# An antibody Fv at the surface of steroid Delta-isomerase

The starting design is an antibody Fv that meets its target, steroid Delta-isomerase from Actinomycetes, through heavy-chain residues, with no steady light-chain contacts.

Target sequence: MPSRDEICAVVDSYVKLLGSHQIDELMELFHQGAVQHEPVGVRTNRGFDEIRAFFAESEDTPFTVSLLTPVTVVGKFAAMQMRVEREGLEDFASTDLFEFDDNCKILSITAVPDIKALIP

Starting design: VH: QVQLVQSGAEVKKPGASVKVSCKASGYKFFLYNIHWVRQAPGQGLEWIGYIDILENETYYNQKFKNRVTMTRDTSTSTAYMELSRLRSEDTAVYYCARAPITRGGKFGHMDIWGQGTTLTVSS VL: DIQMTQSPSSLSASVGDRVTITCKASQSLIYDGKNYLNWYQQKPGKAPKLLIYAASSLQSGVPSRFSGSGSGTDFTLTISPVQAEDFATYYCQQGYDRPLTFGAGTKLELK

Structure prediction before any mutation:
Amino acid sequence: MPSRDEICAVVDSYVKLLGSHQIDELMELFHQGAVQHEPVGVRTNRGFDEIRAFFAESEDTPFTVSLLTPVTVVGKFAAMQMRVEREGLEDFASTDLFEFDDNCKILSITAVPDIKALIP
Amino acid sequence: QVQLVQSGAEVKKPGASVKVSCKASGYKFFLYNIHWVRQAPGQGLEWIGYIDILENETYYNQKFKNRVTMTRDTSTSTAYMELSRLRSEDTAVYYCARAPITRGGKFGHMDIWGQGTTLTVSS
Amino acid sequence: DIQMTQSPSSLSASVGDRVTITCKASQSLIYDGKNYLNWYQQKPGKAPKLLIYAASSLQSGVPSRFSGSGSGTDFTLTISPVQAEDFATYYCQQGYDRPLTFGAGTKLELK
Repeated sequence: MPSRDEICAVVDSYVKLLGSHQIDELMELFHQGAVQHEPVGVRTNRGFDEIRAFFAESEDTPFTVSLLTPVTVVGKFAAMQMRVEREGLEDFASTDLFEFDDNCKILSITAVPDIKALIP
Repeated sequence: QVQLVQSGAEVKKPGASVKVSCKASGYKFFLYNIHWVRQAPGQGLEWIGYIDILENETYYNQKFKNRVTMTRDTSTSTAYMELSRLRSEDTAVYYCARAPITRGGKFGHMDIWGQGTTLTVSS
Repeated sequence: DIQMTQSPSSLSASVGDRVTITCKASQSLIYDGKNYLNWYQQKPGKAPKLLIYAASSLQSGVPSRFSGSGSGTDFTLTISPVQAEDFATYYCQQGYDRPLTFGAGTKLELK
């Protein structure tokens, strides 16, 4: 059973590694059978190969990522909202829900990106 | 490498339909809109409409509203445009192009274009 | 619909020349301090290629000899100095309102 502090550390690492484009290290946070709903209702990536392919999709435009909210935790679940900044484009937010296994590996992510919402 | 790859040339008779595909690669498909633009031989560029990939919402130039349908398949990162009840004046090259999503009801610039799909409608 | 009037319809130039192409919109293209006006280059048999967005922003990978200026309703594309590979047709396009509209095009011919 992962502790609250362990879960928060993994979510903080996720944001940091995503923003620094460190795909190999980012994949180490995942259970090999993990499922990623990104965006929820639109695309589902199952297992390492598909999740790695999602993160390896690159754009011409650099981006940075930072937390907009604290990380909240109940049991083996966490949630947060993050800001995505892209050079020459409007910022957007994504609200992400995480589920963890007993070794604090990510079992699932459900992401709700909103490109049209105003960000404080 | 960001690219849009379109399906091959089509020859159709008047009254038929055509469906053109546009496969995206090298970027996150849902972060951009896909526009469709056509160009008749020797003529300028004409906007047909666009699809919001994330919301699955479409807007058509009224000139084509009753004859055009735009769809997408997020599992294959592919957008489609179907034009029905074809006429000889639909003979053109059809392009897909991506554009960033914007706020305020305004439209981003079309920064990456497909290679074009030539449609010939002959009577 | 927003009408986009380009001039001239064609022109001839030599390598090394400075060329200007104008585009006039039937209404202002400004929203929240930004001009929704783009410039494209199209060579025969090829797809259009974005040169300039937001009236004056140079697209990545486009040579600095291309520049855009103007605001509101009046816009200019400048090519200086013209190179042999710049022989093409140029279109302005507004992204302010539906339907999106293009100018009729300006054909640049190399003397």

All structures and binding effects here are computed rather than measured. Numbering is sequential along each chain and follows no antibody scheme.

In CDR-H1, heavy-chain K28 and F30 lie against target F54, F30 also meets target E38 and P39, and heavy-chain L31 rests on target F92 and I115. In CDR-H2, heavy-chain D52 forms a salt bridge with target K116, and heavy-chain L54 touches target P39. Framework residue T74 holds target V42, while CDR-H3 spans the target loops around L89 and K116.

## CDR-H1

Problem: What follows from putting a small polar residue in CDR-H1, with heavy-chain L31S?

Solution: Predicted affinity falls. Leucine covers target F92 and I115, whereas serine finds no steady partner, and the salt bridge from heavy-chain R103 to target E90 also disappears. Neighboring residues gain contacts, but these apparently cannot replace what is lost.

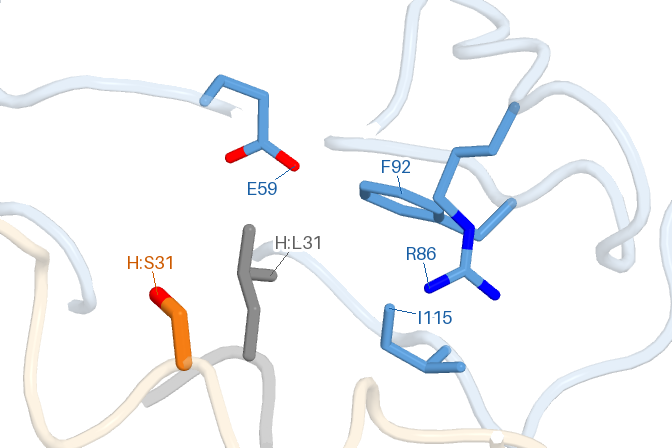
Heavy-chain L31S, with the old side chain in gray, the new one in orange, and target E59, R86, F92 and I115 in blue. Here and below, any dashes link polar atoms that lie close in one sampled model; the text counts only contacts that most of the models share.

Problem: How does heavy-chain G26R, which adds a long cationic side chain, fare?

Solution: The predicted effect is positive. Glycine only grazes target E57, S58 and E59, but arginine forms salt bridges with target E59 and D60, and heavy-chain Y27 gains a backbone hydrogen bond to target E57. Positive charge plausibly suits this acidic helix end. The mutant becomes the parent sequence, the basis for further substitutions and comparisons.

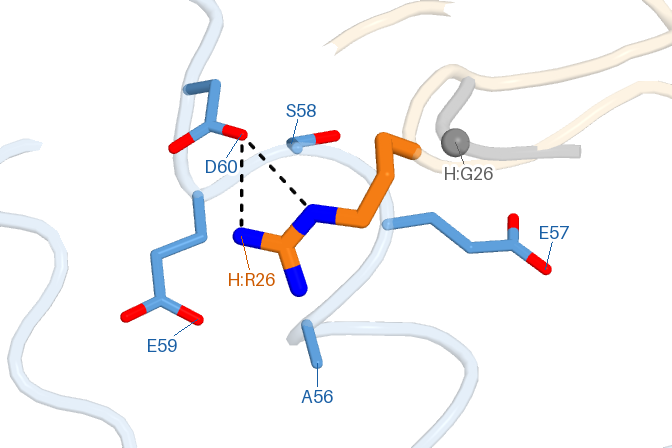
Heavy-chain G26R beside target residues A56 through D60.

Problem: What happens when a flexible hydrophobic chain replaces a ring, in heavy-chain F30M?

Solution: Predicted affinity falls sharply. In the parent sequence, phenylalanine sits among target P39, F54 and P113. Methionine keeps target P39 and reaches R43 but leaves F54 and P113, suggesting that a broad, flat ring is needed to span this patch.

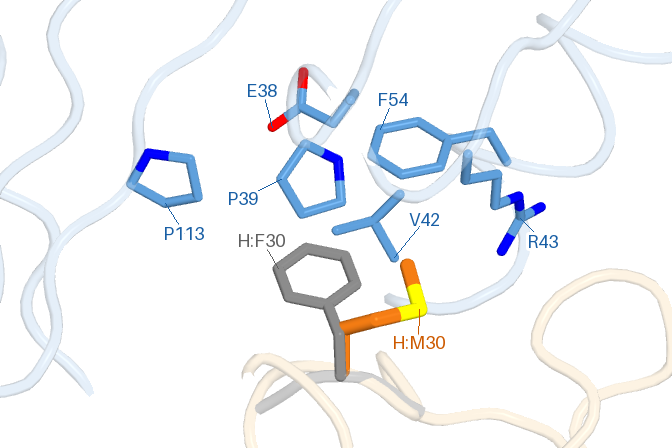
Heavy-chain F30M among target P39, R43, F54 and P113.

Problem: What does a larger aromatic residue do in heavy-chain Y32W?

Solution: The predicted effect is about neutral. Tyrosine skims target R86 and L89; tryptophan settles against L89, and heavy-chain F30 picks up target E38. The added contact brings no evident benefit, so tyrosine stays.

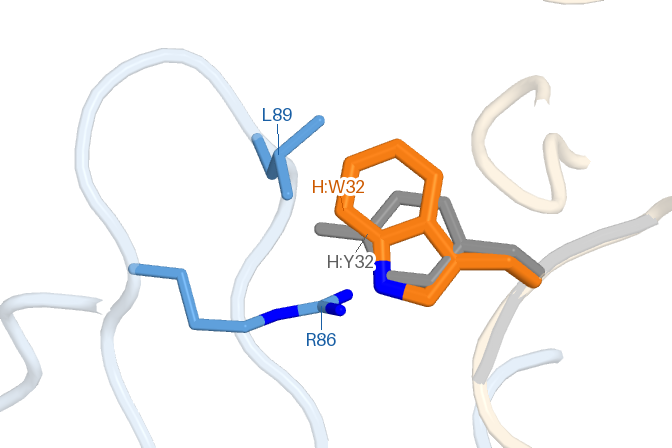
Heavy-chain Y32W near target R86 and L89.

## CDR-H1 and CDR-H3

Problem: How does heavy-chain R26Y/I101L, with a substitution in each loop, compare with the parent sequence?

Solution: The pair is computed to be unfavorable. Tyrosine gives up the salt bridges to target E59 and D60, and nearby hydrogen bonds to target E57 and S58 vanish. Leucine keeps target I115 but loses K116, while heavy-chain L31 slips off target I115. Lost charge pairing may matter, but neither substitution is tested alone.

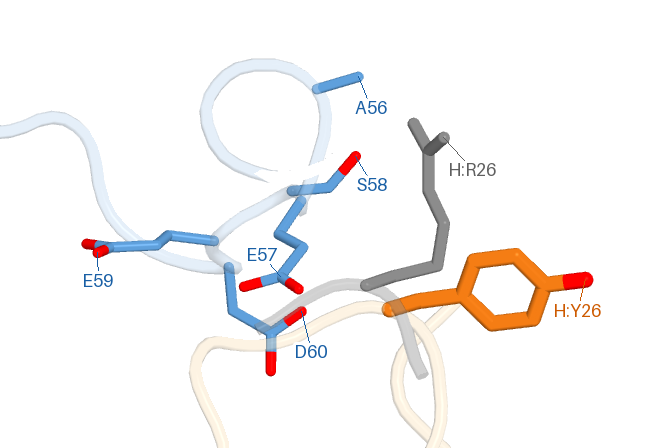
Heavy-chain R26Y alongside target E57, S58, E59 and D60.

Problem: What is the effect of a polar ring, introduced by heavy-chain L31H?

Solution: The predicted effect is negative. Histidine touches target F92 and I115 just as leucine does, so the contacts do not explain the result. One possibility is that burying its polar nitrogens against hydrophobic residues carries a cost.

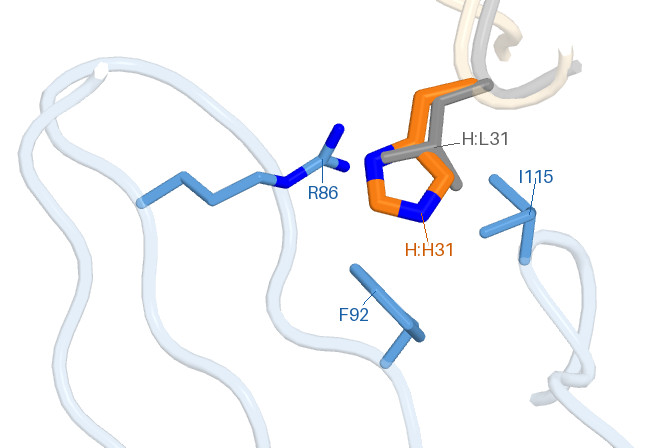
Heavy-chain L31H with target R86, F92 and I115.

Problem: Within CDR-H3, what comes of heavy-chain G104T/H109R?

Solution: Predicted affinity rises. Histidine only brushes target L89, whereas arginine hydrogen-bonds to the backbone of target G88. Threonine lightly touches target E90 where glycine has no steady contact. Heavy-chain R103 gains a backbone hydrogen bond to target E90 and loses its bond to target D91.

A better fit to this target loop may outweigh the accompanying loss of the heavy-chain R26 salt bridges. The credit cannot be divided, and both substitutions enter the parent sequence.

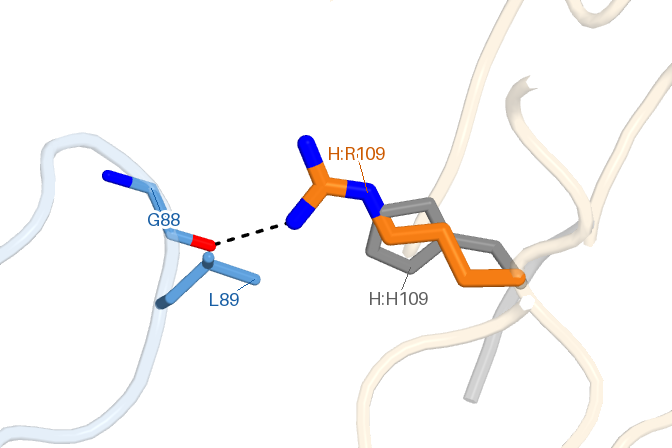
Heavy-chain H109R next to target G88 and L89.

Problem: Back in CDR-H1, what does shortening a side chain through heavy-chain K28S do?

Solution: Predicted affinity is essentially unchanged. Lysine lies against target F54 and hydrogen-bonds to its backbone, while serine merely grazes target E57 and S58. The heavy-chain R26 salt bridges return, so either they compensate or lysine contributes little. The substitution is not carried forward.

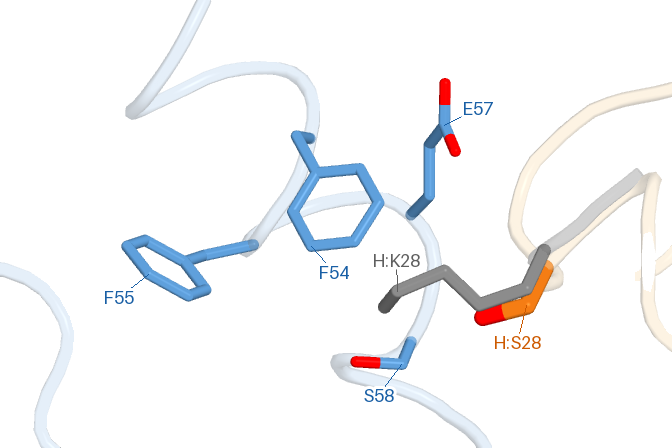
Heavy-chain K28S near target F54, F55, E57 and S58.

Problem: Heavy-chain I101Q puts an amide in place of a branched hydrocarbon in CDR-H3. What results?

Solution: The computed effect is roughly neutral. Either side chain rests against target I115, perhaps because glutamine's methylene groups offer enough nonpolar surface. The parent sequence keeps isoleucine.

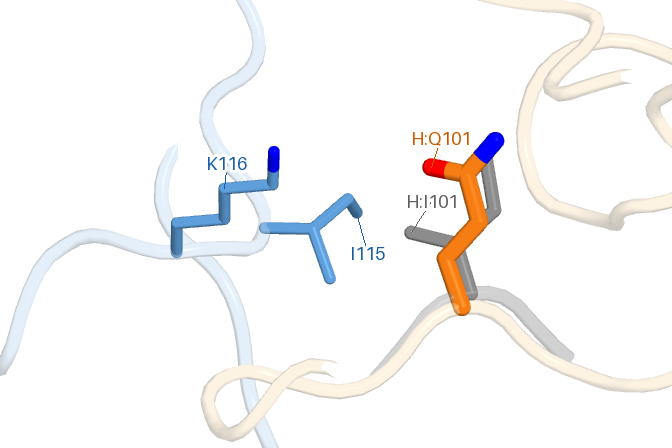
Heavy-chain I101Q beside target I115 and K116.

Problem: How does a branched aliphatic residue behave in heavy-chain F30I?

Solution: The substitution is computed to be unfavorable. Isoleucine retains target P39 but loses F54 and P113, and the restored heavy-chain R26 salt bridges do not make up the difference. As with methionine, hydrophobicity without the ring's shape seems insufficient.

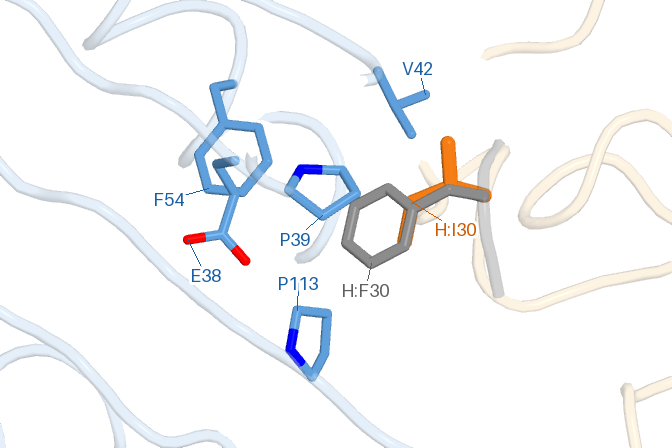
Heavy-chain F30I among target E38, P39, V42, F54 and P113.

Problem: What if one side chain grows while another is removed, as in heavy-chain L31F/R109G?

Solution: Predicted affinity falls. Phenylalanine keeps leucine's partners, target F92 and I115, and adds P113, while glycine loses the hydrogen bond to target G88. The ring may fit awkwardly or the arginine may be missed; this mutant cannot distinguish the two.

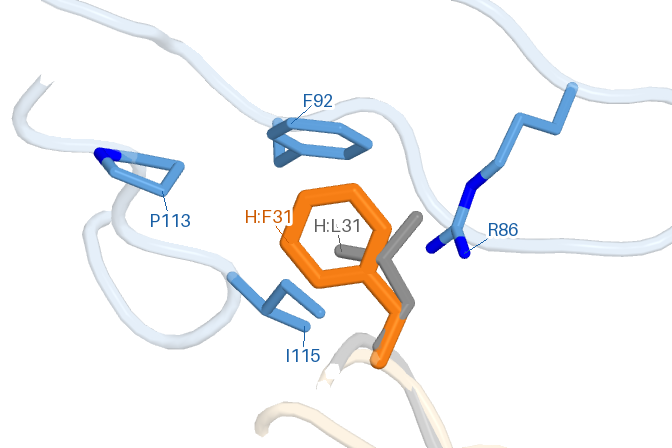
Heavy-chain L31F with target R86, F92, P113 and I115.

Problem: At the same positions, how do an amide and an amine fare in heavy-chain L31N/R109K?

Solution: The predicted effect is strongly negative. Asparagine leaves target F92 and I115 and only skims E59. Lysine preserves the charge but loses the bond to target G88, and new contacts elsewhere with target E57 and L89 do not compensate. The loss at heavy-chain position 31 echoes the serine mutant, although either substitution could contribute.

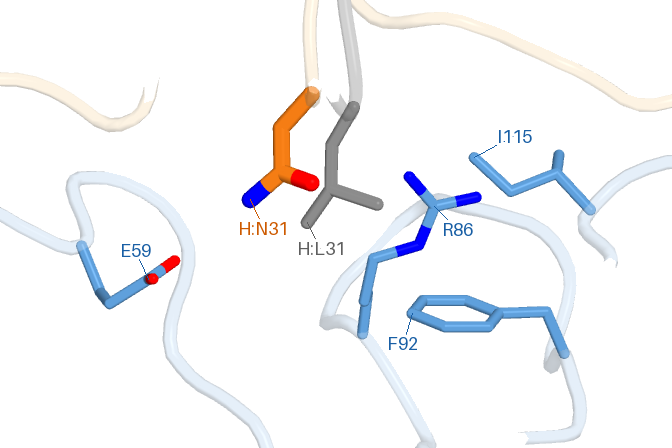
Heavy-chain L31N near target E59, R86, F92 and I115.

## CDR-H2 and the other heavy-chain loops

Problem: What does added bulk in CDR-H2 bring, with heavy-chain L54W?

Solution: This mutant is computed to be unfavorable. Leucine touches target P39, and tryptophan reaches both P39 and P113. The contacts do not account for the decline, though the large ring may be difficult to accommodate.

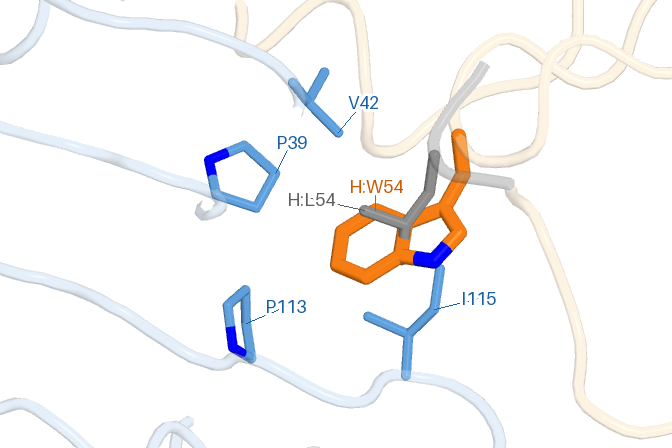
Heavy-chain L54W beside target P39, V42, P113 and I115.

Problem: What does the same residue do in CDR-H1, as heavy-chain K28W?

Solution: The substitution is computed to be favorable. Tryptophan preserves lysine's contact with target F54 and the hydrogen bond to its backbone, then extends across target E57, S58 and F63. The heavy-chain R26 salt bridges also return. Since they return with serine too, without a gain, the ring's wider packing is the likelier explanation. The parent sequence takes on K28W.

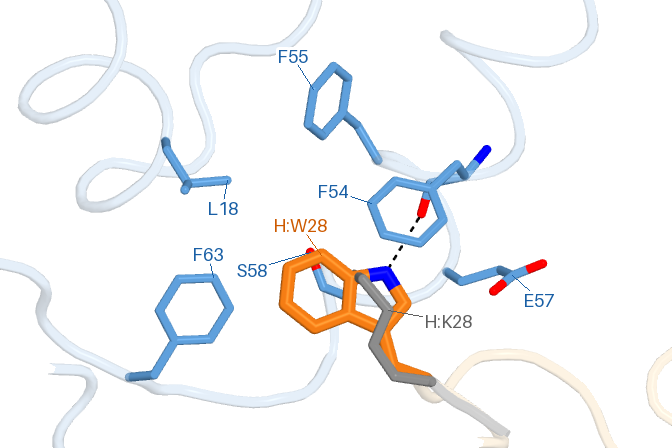
Heavy-chain K28W among target L18, F54, E57, S58 and F63.

Problem: What happens when heavy-chain R103Q removes a charge from CDR-H3?

Solution: Predicted affinity holds about level. Glutamine loses the salt bridge to target E90 but keeps the backbone hydrogen bond to it and still lies against target E90, K116 and L118. New hydrogen bonds to the backbone of target D91 and A117 may offset the loss. Arginine is retained.

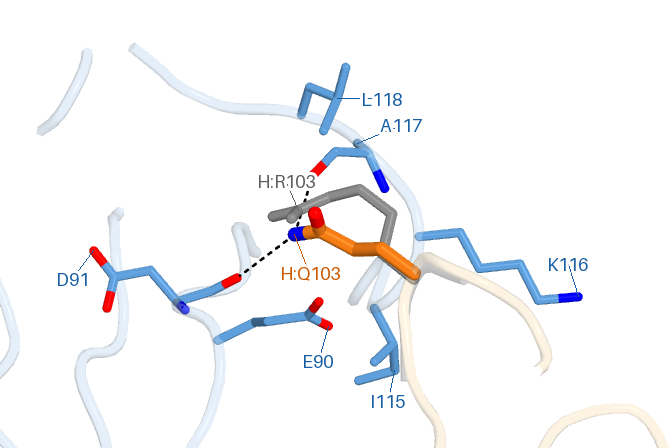
Heavy-chain R103Q with target E90, D91, K116, A117 and L118.

## The whole interface

The best design overall carries heavy-chain G26R/K28W/G104T/H109R. Its predicted affinity rises far above that of the starting design, and its interface is modelled with confidence.

Final design: VH: QVQLVQSGAEVKKPGASVKVSCKASRYWFFLYNIHWVRQAPGQGLEWIGYIDILENETYYNQKFKNRVTMTRDTSTSTAYMELSRLRSEDTAVYYCARAPITRTGKFGRMDIWGQGTTLTVSS VL: DIQMTQSPSSLSASVGDRVTITCKASQSLIYDGKNYLNWYQQKPGKAPKLLIYAASSLQSGVPSRFSGSGSGTDFTLTISPVQAEDFATYYCQQGYDRPLTFGAGTKLELK

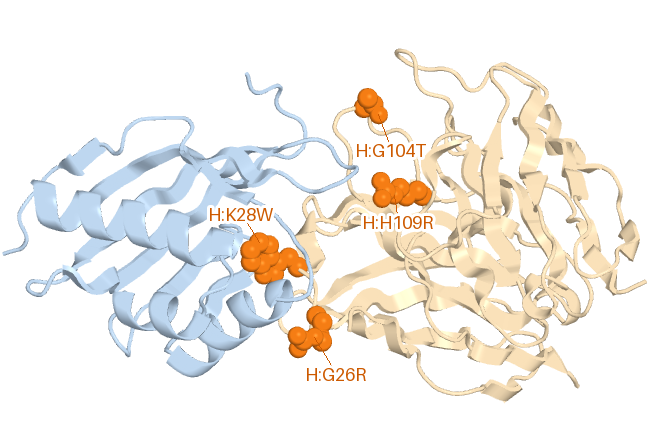
The final complex, with the target in pale blue, the binder in pale orange, and side chains that differ from the start as orange spheres.

The predictions favor a hydrophobic core in CDR-H1: heavy-chain W28 against target F54 and F63, heavy-chain F30 spanning target P39, F54 and P113, and heavy-chain L31 over target F92 and I115. Beside it, leucine is preferred to tryptophan at heavy-chain position 54.

Around that core they favor polar partners. Heavy-chain R26 faces target E59 and D60, although its salt bridges come and go between models. Heavy-chain R109, favored together with T104, reaches the backbone of target G88. Heavy-chain positions 101 and 103 tolerate glutamine, and position 32 tolerates tryptophan.

The predictions argue against replacing the ring at heavy-chain position 30 with a nonaromatic chain, putting polar residues at position 31, or adding bulk merely to touch more of the target. They also suggest caution in removing the arginines at heavy-chain positions 26 and 109, though those removals occur only in double mutants.